The binder in this case covers a broad surface of a nucleotidyltransferase family protein from candidate-phyla bacteria. That surface runs from helices near the target's amino terminus, across a loop, to the edge of a strand, and mixes aromatic and aliphatic side chains with charged ones. Everything said here about binding is inferred from predicted structures, and nothing has been measured.

Target sequence: MGPLSFLRSYEATMPNLFEEFRAVVGALTGAHVPYALCGGIAMSIHAHPRATVDIDFLAPPDAVTEIADALVPLGFVRRERAPTRLAEREVVMHQLTKIVPDDPEVLVLDVIEVRPGATARAWETRISAEWEGHPVTVVSRDGLIGLKRLRGSPQDIADITLLEGQA

Starting binder, 79 residues long: NIMKIDTKKILKAFFLHQIERFGDAFVENFSGMSDEEILEDLYDMVARNAPSLSEEEKMEVAEDMLKALRKFLEERKAQ

The predicted pose of the binder on its target:
């Protein structure tokens, strides 16, 4: 396989990820499901692009099932509860996954449930945005900082510095 | 005013993931290519995924993607 043929193979994979993201946002918006984009995509929106394959949403507890239902036609399957942050118990995260037929990569979508504390503050301060002519909702810069402080990894602390350095 | 999300940032974010996913294969396949050859293919990829961007914006994204790829290749050589 030559270099040009190899790059075209990556091009096919790359369109799948971007088209999947577009389809997910479109489905949630079209179903009027309350959500806010967070995580790596929100970091890219507020600061600079970062490698991301995960689609992360913040949503009220009642909206989790609505998100899952809206994404069934796109092939997402709700995984059995994903209690990823057991030590904190302040974070409840639900995971949806999609196996793309000709792609070995599993698409992962996480829904962080709004609870008292940092996730509620991020939800309360969420902002309305527009992407490709469509309304979308995203956590504010301050909301994203609060979510990152909750986890507090070395990468999160570096991200906070970048976010705080932007006016 | 409503914030407008920059499609260029989202495209770059997913491309950066592809570099991480296929890193060794990228090193093998791109080491012998000129920047001009790589840029042409990146431009075509951007144009297919985001046809609504201007020609200037498509090139801007492709150039940023090339820069990220070259930085990655340089870092791998330092290992």
């Amino acid at each position: 396989m030559g270099p040009l043929s190899f790059l075209r193979s990556y091009e096919a994979t790359m369109p799948n990820l971007f088209e999947e993201f577009r389809a997910v946002v479109g489905a949630l918006t079209g179903a009027h499901v309350p959500y806010a984009l967070c995580g790596g995509i929100a970091m890219s929106i507020h600061a600079h692009p970062r490698a991301t394959v995960d689609i992360d949403f913040l949503a009220p507890p009642d909206a989790v099932t609505e998100i899952a239902d809206a994404l069934v036609p796109l092939g997402f399957v709700r995984r059995e509860r994903a209690p990823t942050r057991l030590a904190e118990r302040e974070v409840v995260m639900h995971q949806l996954t999609k196996i793309v037929p000709d792609d070995p990569e599993v698409l992962v979508l996480d829904v962080i449930e709004v609870r008292p504390g940092a996730t509620a503050r991020a939800w309360e301060t969420r902002i309305s945005a527009e992407w490709e002519g469509h309304p979308v909702t995203v956590v504010s810069r301050d909301g994203l900082i609060g979510l990152k402080r909750l986890r507090g990894s070395p990468q999160d602390i570096a991200d906070i510095t970048l976010l705080e350095g932007q006016a | 005013n409503i914030m407008k999300i920059d499609t260029k940032k989202i495209l770059k974010a997913f491309f950066l993931h592809q570099i991480e996913r296929f890193g060794d294969a990228f090193v093998e396949n791109f080491s012998g290519m000129s920047d001009e050859e790589i840029l042409e293919d990146l431009y075509d990829m951007v144009a297919r995924n985001a046809p609504s961007l201007s020609e200037e914006e498509k090139m801007e994204v492709a150039e940023d993607m090339l820069k990220a790829l070259r930085k990655f290749l340089e870092e791998r050589k330092a290992q």

Each candidate carries one or more swaps and is compared with the template, the best design so far. Swapped residues always belong to the binder.

The first candidate has tyrosine in place of Phe30, a residue of the binder's second helix that rests on the target's Leu7. It is predicted to bind better and becomes the template. The tyrosine lies against target Phe6, while the binder's Phe26 takes over Leu7. The added hydroxyl may favor this rearrangement of the rings, though it forms no evident hydrogen bond with the target.

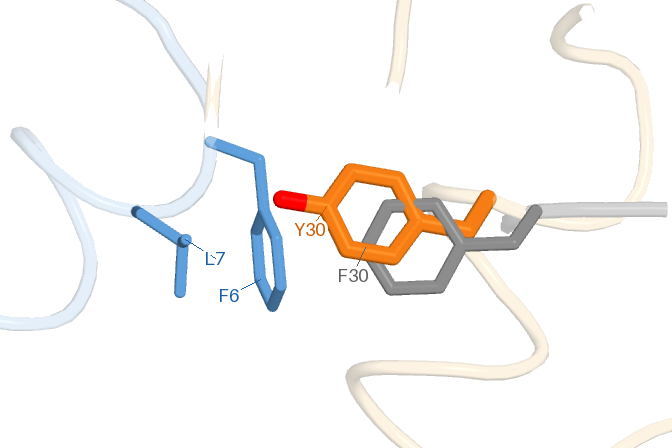
Tyrosine (orange) in place of Phe30 (gray), with the target's Phe6 and Leu7 in blue. The close-ups each come from a single predicted structure, whose polar contacts are dashed; the discussion ignores those that don't recur across predictions.

Next come histidine in place of Phe22, a loop residue touching the target's Tyr10 and Met14, and glutamine in place of Ser52, a loop residue with no lasting partner. This candidate is predicted to bind better, and both swaps enter the template. Histidine keeps both contacts, and the longer glutamine reaches target Glu132 with a hydrogen bond. That bond is a plausible source of the gain, but neither swap is tested alone.

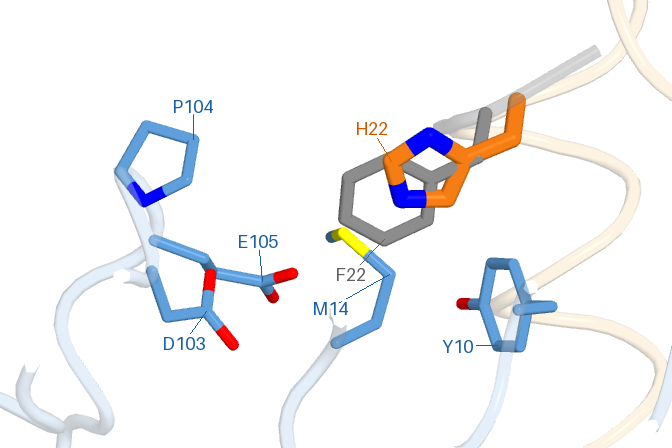
Histidine in place of Phe22, with the target's Tyr10, Met14 and Glu105.

Four swaps arrive together: glutamate in place of Lys4, leucine in place of Ala13, asparagine in place of Arg21 and glutamate in place of Ala50. Ala13 shares a backbone hydrogen bond with target Thr52, Arg21 forms a salt bridge with target Glu105, and Lys4 and Ala50 graze the target's Glu130 and Arg22, respectively. The result is predicted to bind worse. Leucine meets the target's Ile41 and Thr52 without the backbone bond, and asparagine trades the salt bridge for a hydrogen bond. The new Glu50 pairs with target Arg22 but approaches the like-charged Glu132. Any of these costs could outweigh the added packing.

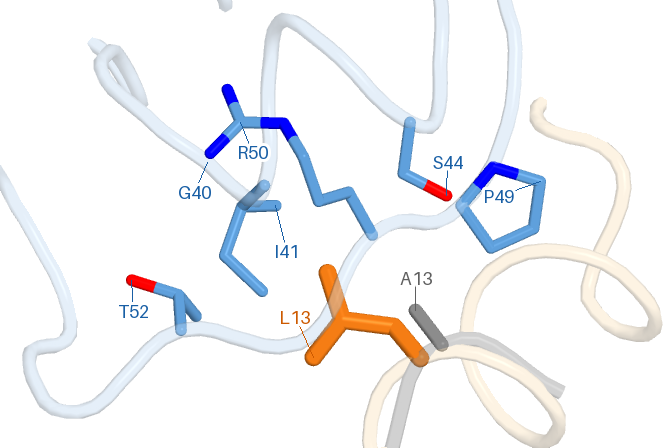
Leucine in place of Ala13, with the target's Ile41, Pro49 and Thr52.

Another candidate puts isoleucine in place of Thr7, asparagine in place of Leu11, tryptophan in place of Phe14 and methionine in place of Asp44. The first three old residues line the first helix and all touch target Phe18. Thr7 also hydrogen-bonds to the target's Trp131 and Glu132, Phe14 nestles among its Leu17, Phe21, Ile41 and Thr52, and Asp44 has no regular partner. The combination is predicted to bind far worse. Isoleucine cannot make threonine's bonds, asparagine hardly reaches Phe18, and tryptophan retains only Leu17, suggesting that the nonpolar face of the helix no longer fits.

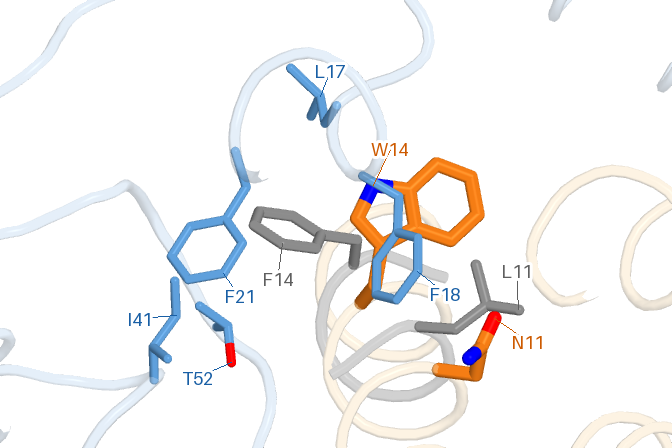
Tryptophan in place of Phe14 and asparagine in place of Leu11, with the target's Leu17, Phe18 and Phe21.

With methionine in place of Gln18, a first-helix residue lying against target Tyr10, the binder is predicted to bind about as well as before, and the template stays. Methionine has a similar reach and covers the same ring, so the amide appears dispensable.

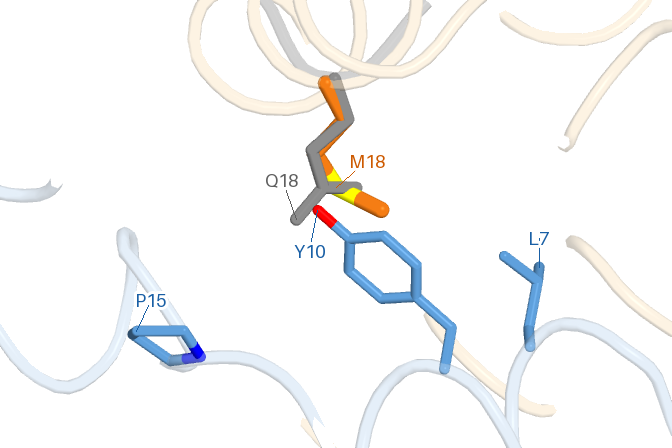
Methionine in place of Gln18, with the target's Leu7, Tyr10 and Pro15.

The next candidate has tyrosine in place of Leu11, serine in place of Glu20, phenylalanine in place of Tyr30 and asparagine in place of Asp41. The first three old residues touch the target's Phe18, Ala51 and Phe6, respectively. Asp41, in the third helix, hydrogen-bonds to target Ser5 and the backbone of target Leu7. This set is predicted to bind much worse. Serine and asparagine only brush the target, and phenylalanine leaves Phe6. Tyr11 still touches Phe18, but its bulk may displace the binder's Thr7, which loses that contact and its bond to target Trp131.

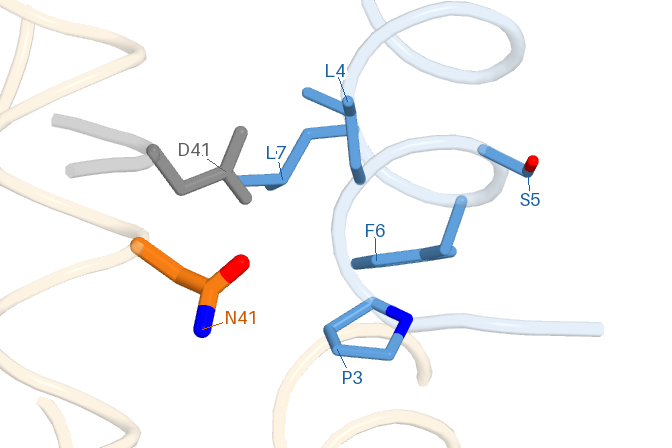
Asparagine in place of Asp41, with the target's Leu4, Ser5 and Leu7.

Asparagine in place of Lys12, alanine in place of Leu16 and aspartate in place of His17 alter the side of the first helix that covers the target's loop from Pro49 to Val53. With them comes serine in place of Ala25, which touches target Phe6. The candidate is predicted to bind worse. Asparagine and serine preserve their contacts, but alanine gives up the target's Pro49 and Arg50, and aspartate loses some packing and a bond to the backbone of target Thr52. Thinner coverage of the loop is a likely cause.

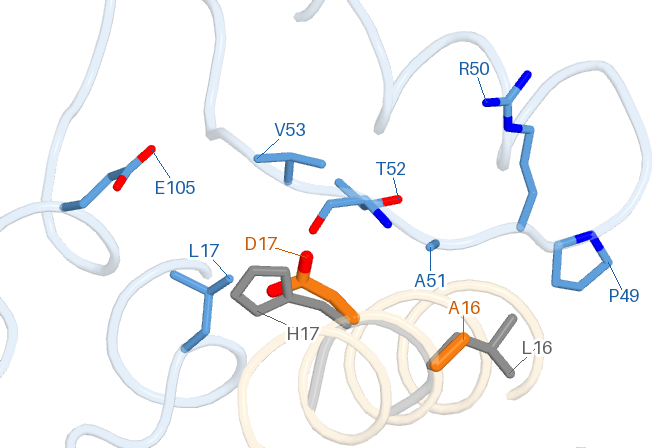
Aspartate in place of His17 and alanine in place of Leu16, with the target's loop from Pro49 to Val53.

A further candidate combines glutamine in place of Ile2, tryptophan in place of both Gln18 and His22, and valine in place of Asp41. Ile2 lies on the target's strand, Gln18 and His22 on its Tyr10, and Asp41 on its Ser5 and Leu7. The design is predicted to bind worse. Glutamine gains a bond to the backbone of target Ala129 and Trp18 packs more widely, but Trp22 loses target Met14, and valine offers neither charge nor side-chain hydrogen bonds. The added contacts apparently fail to cover the losses.

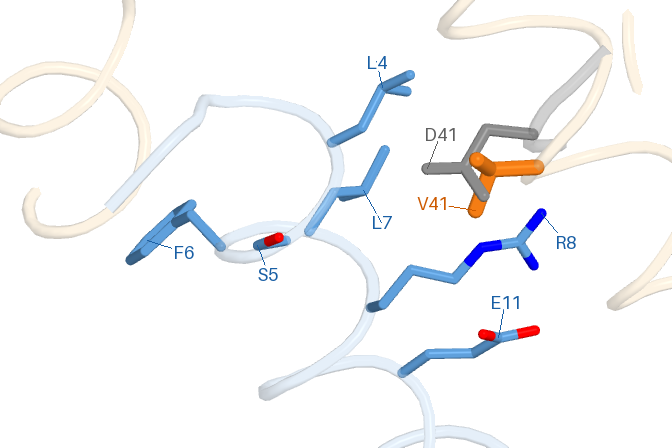
Valine in place of Asp41, with the target's Leu4, Ser5, Leu7 and Arg8.

Lysine in place of Glu20, which rests on target Ala51, is paired with isoleucine in place of Asp41, the partner of target Ser5 and Leu7. Together they give a binder that is predicted to bind worse. Lysine scarcely meets Ala51, and isoleucine makes only nonpolar contact with the target's Leu4 and Leu7. Losing either acidic group could be responsible.

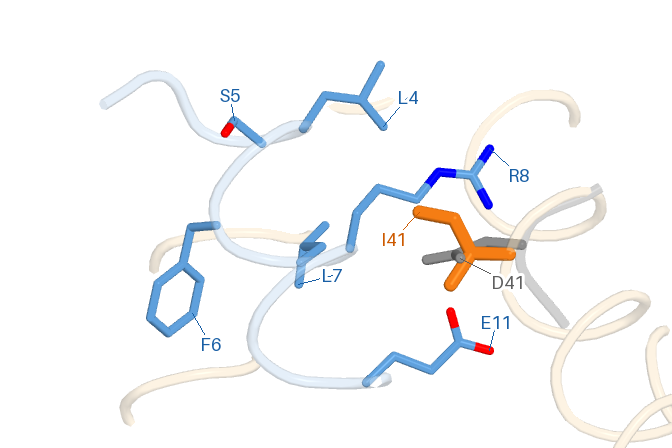
Isoleucine in place of Asp41, with the target's Leu4, Ser5 and Leu7.

Then come phenylalanine in place of Tyr30, which leans on target Phe6, and leucine in place of Ala50, a loop residue skimming target Arg22. This candidate is predicted to bind worse. Phenylalanine touches the target's Phe6 and Leu7, and leucine reaches its Phe18, but the binder's Ala13 and His17 lose their bonds to target Thr52. The result fits a preference for tyrosine at position 30, although the leucine may share the blame.

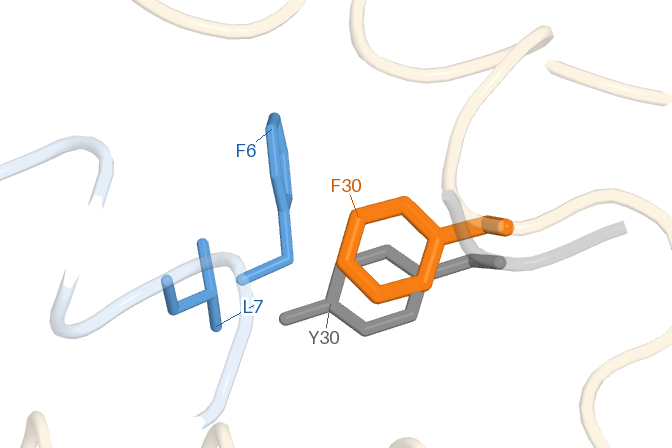
Phenylalanine in place of Tyr30, with the target's Phe6 and Leu7.

Asparagine in place of Phe26 changes a second-helix residue that sits against the target's Phe6 and Leu7. The binder is predicted to bind worse for it. The small amide only grazes target Tyr10, and the binder's Ala25 and Asp41 lose contacts too, so the ring probably helps seat this whole region.

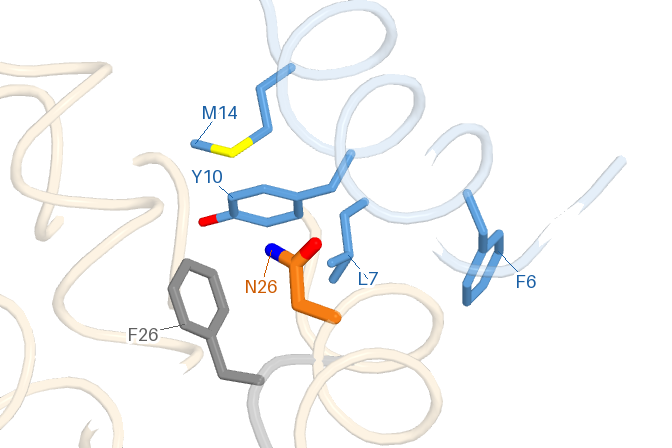
Asparagine in place of Phe26, with the target's Phe6, Leu7 and Tyr10.

A candidate whose only swap is threonine in place of Leu11, the neighbor of target Phe18, is predicted to bind far worse. Threonine leaves that ring and makes only glancing contact with the target's Trp131 and Glu132, while the binder's Thr7 loses its hydrogen bonds to both. Leucine's size and shape seem to position the start of the helix.

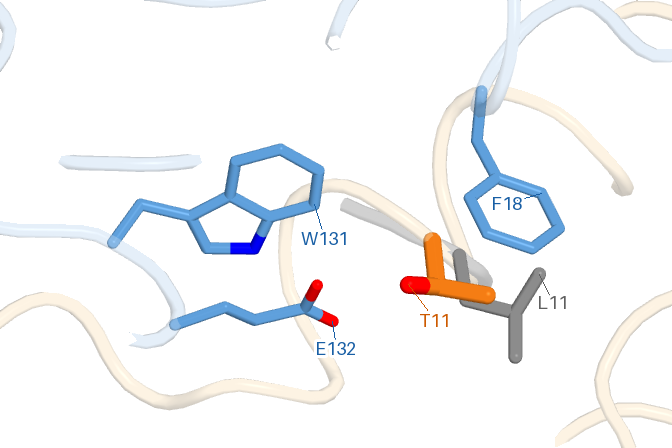
Threonine in place of Leu11, with the target's Phe18, Trp131 and Glu132.

In the third helix, proline goes in place of Arg48, which forms a salt bridge with target Glu11 and lies against target Arg8 despite their like charges. The candidate is predicted to bind much worse. Proline finds no stable partner, and the binder's Asp41 loses its hydrogen bonds. Besides removing the salt bridge, proline probably distorts the helix, since it lacks a backbone amide hydrogen.

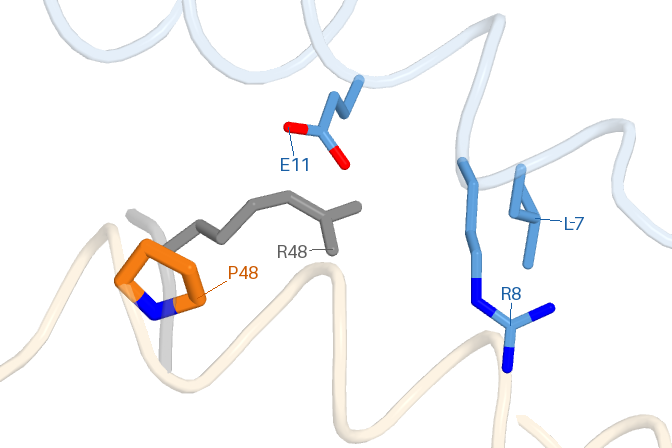
Proline in place of Arg48, with the target's Leu7, Arg8 and Glu11.

Alanine in place of Leu11 changes the first helix where it meets target Phe18. This design is predicted to bind far worse. The methyl group hardly reaches the ring, and the binder's Leu16 slips off the target's Pro49 and Arg50. Because alanine suits helices, lost packing is a likelier cause than a weakened helix.

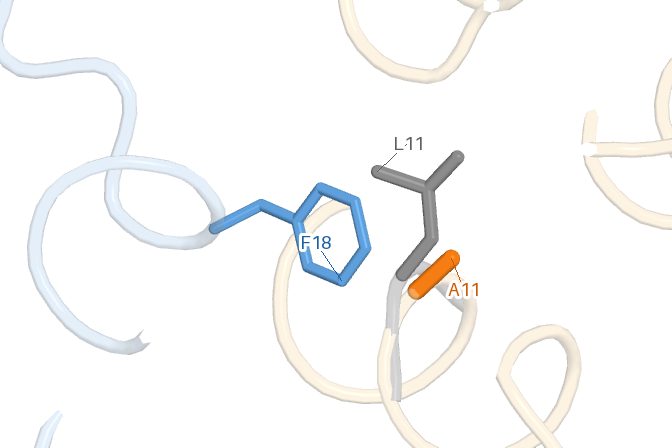
Alanine in place of Leu11, with the target's Phe18.

Glutamate in place of Asp41 lengthens the side chain that bonds to target Ser5 and the Leu7 backbone. The candidate is predicted to bind about the same, and the template keeps aspartate. Glutamate touches Ser5 but makes neither hydrogen bond. This suggests that negative charge, often favorable near the start of a helix such as the target's here, matters more than those particular bonds.

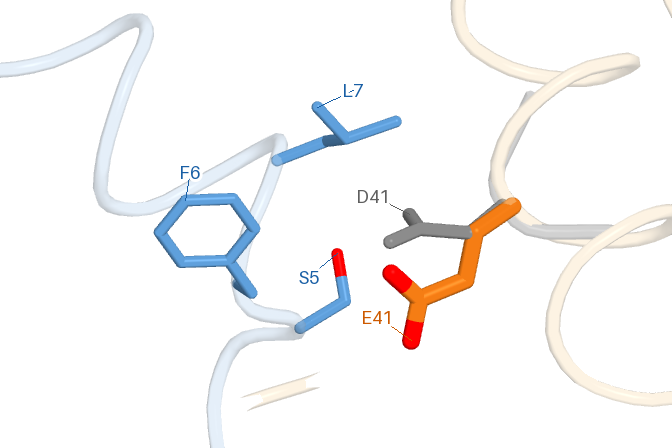
Glutamate in place of Asp41, with the target's Ser5, Phe6 and Leu7.

Another set brings histidine in place of Lys12, methionine in place of Gln18, leucine in place of Ala25 and tyrosine in place of Met45. The old residues touch the target's Pro49, Tyr10, Phe6 and Leu7, respectively. The candidate is predicted to bind better, and all four swaps join the template. Each keeps its partner, tyrosine also reaches target Glu11, and the binder's Asp44 gains a salt bridge with target Arg8. Since Met18 alone makes little difference, fuller packing at positions 25 and 45 is a reasonable guess, but no single swap can be credited.

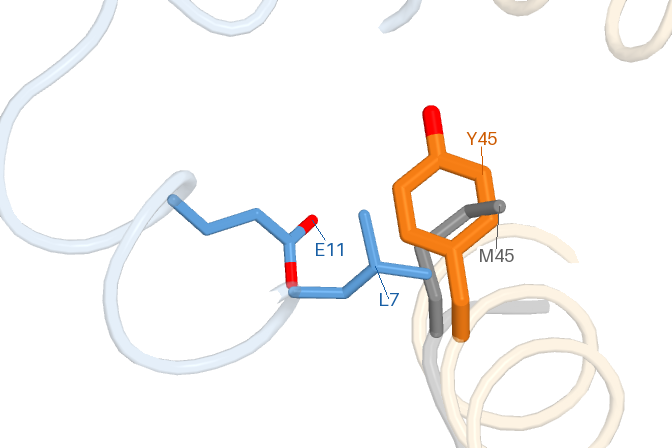
Tyrosine in place of Met45, with the target's Leu7 and Glu11.

This template is the best design overall, carrying His12, Met18, His22, Leu25, Tyr30, Tyr45 and Gln52. It is predicted to bind far better than the starting binder, and its interface is modelled with confidence.

Final sequence: NIMKIDTKKILHAFFLHMIERHGDLFVENYSGMSDEEILEDLYDYVARNAPQLSEEEKMEVAEDMLKALRKFLEERKAQ

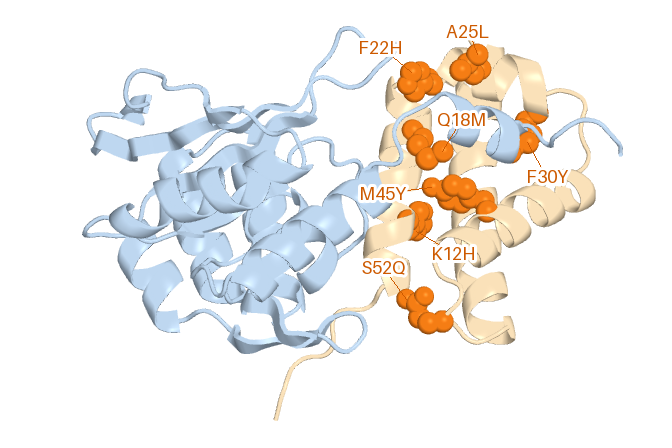
The whole final complex, with the target in pale blue, the binder in pale orange and the side chains that differ from the start as orange spheres.

Against this target, the predictions favor a first helix with a closely fitted nonpolar face: Ile10, Leu11 and Phe14 around the target's Phe18. The evidence is clearest for leucine at position 11. Beside that face, the binder's Leu16 and His17 cover the target's loop, while Met3 and Ile5, never varied, hold the strand edge through backbone bonds. On the target's Phe6 and Leu7, the favored arrangement has phenylalanine at binder position 26, tyrosine at 30 and an acidic residue at 41, with Arg48 nearby pairing with target Glu11. Position 18 accepts glutamine or methionine, whereas His12, His22, Leu25, Tyr45 and Gln52 have support only in combination. The predictions argue against small or polar residues at 11, a small polar residue at 26 and proline at 48. Less certainly, because the swaps come in groups, they also discourage extra bulk at 13 and 14, shorter side chains at 16 and 17, and loss of the charge at 41.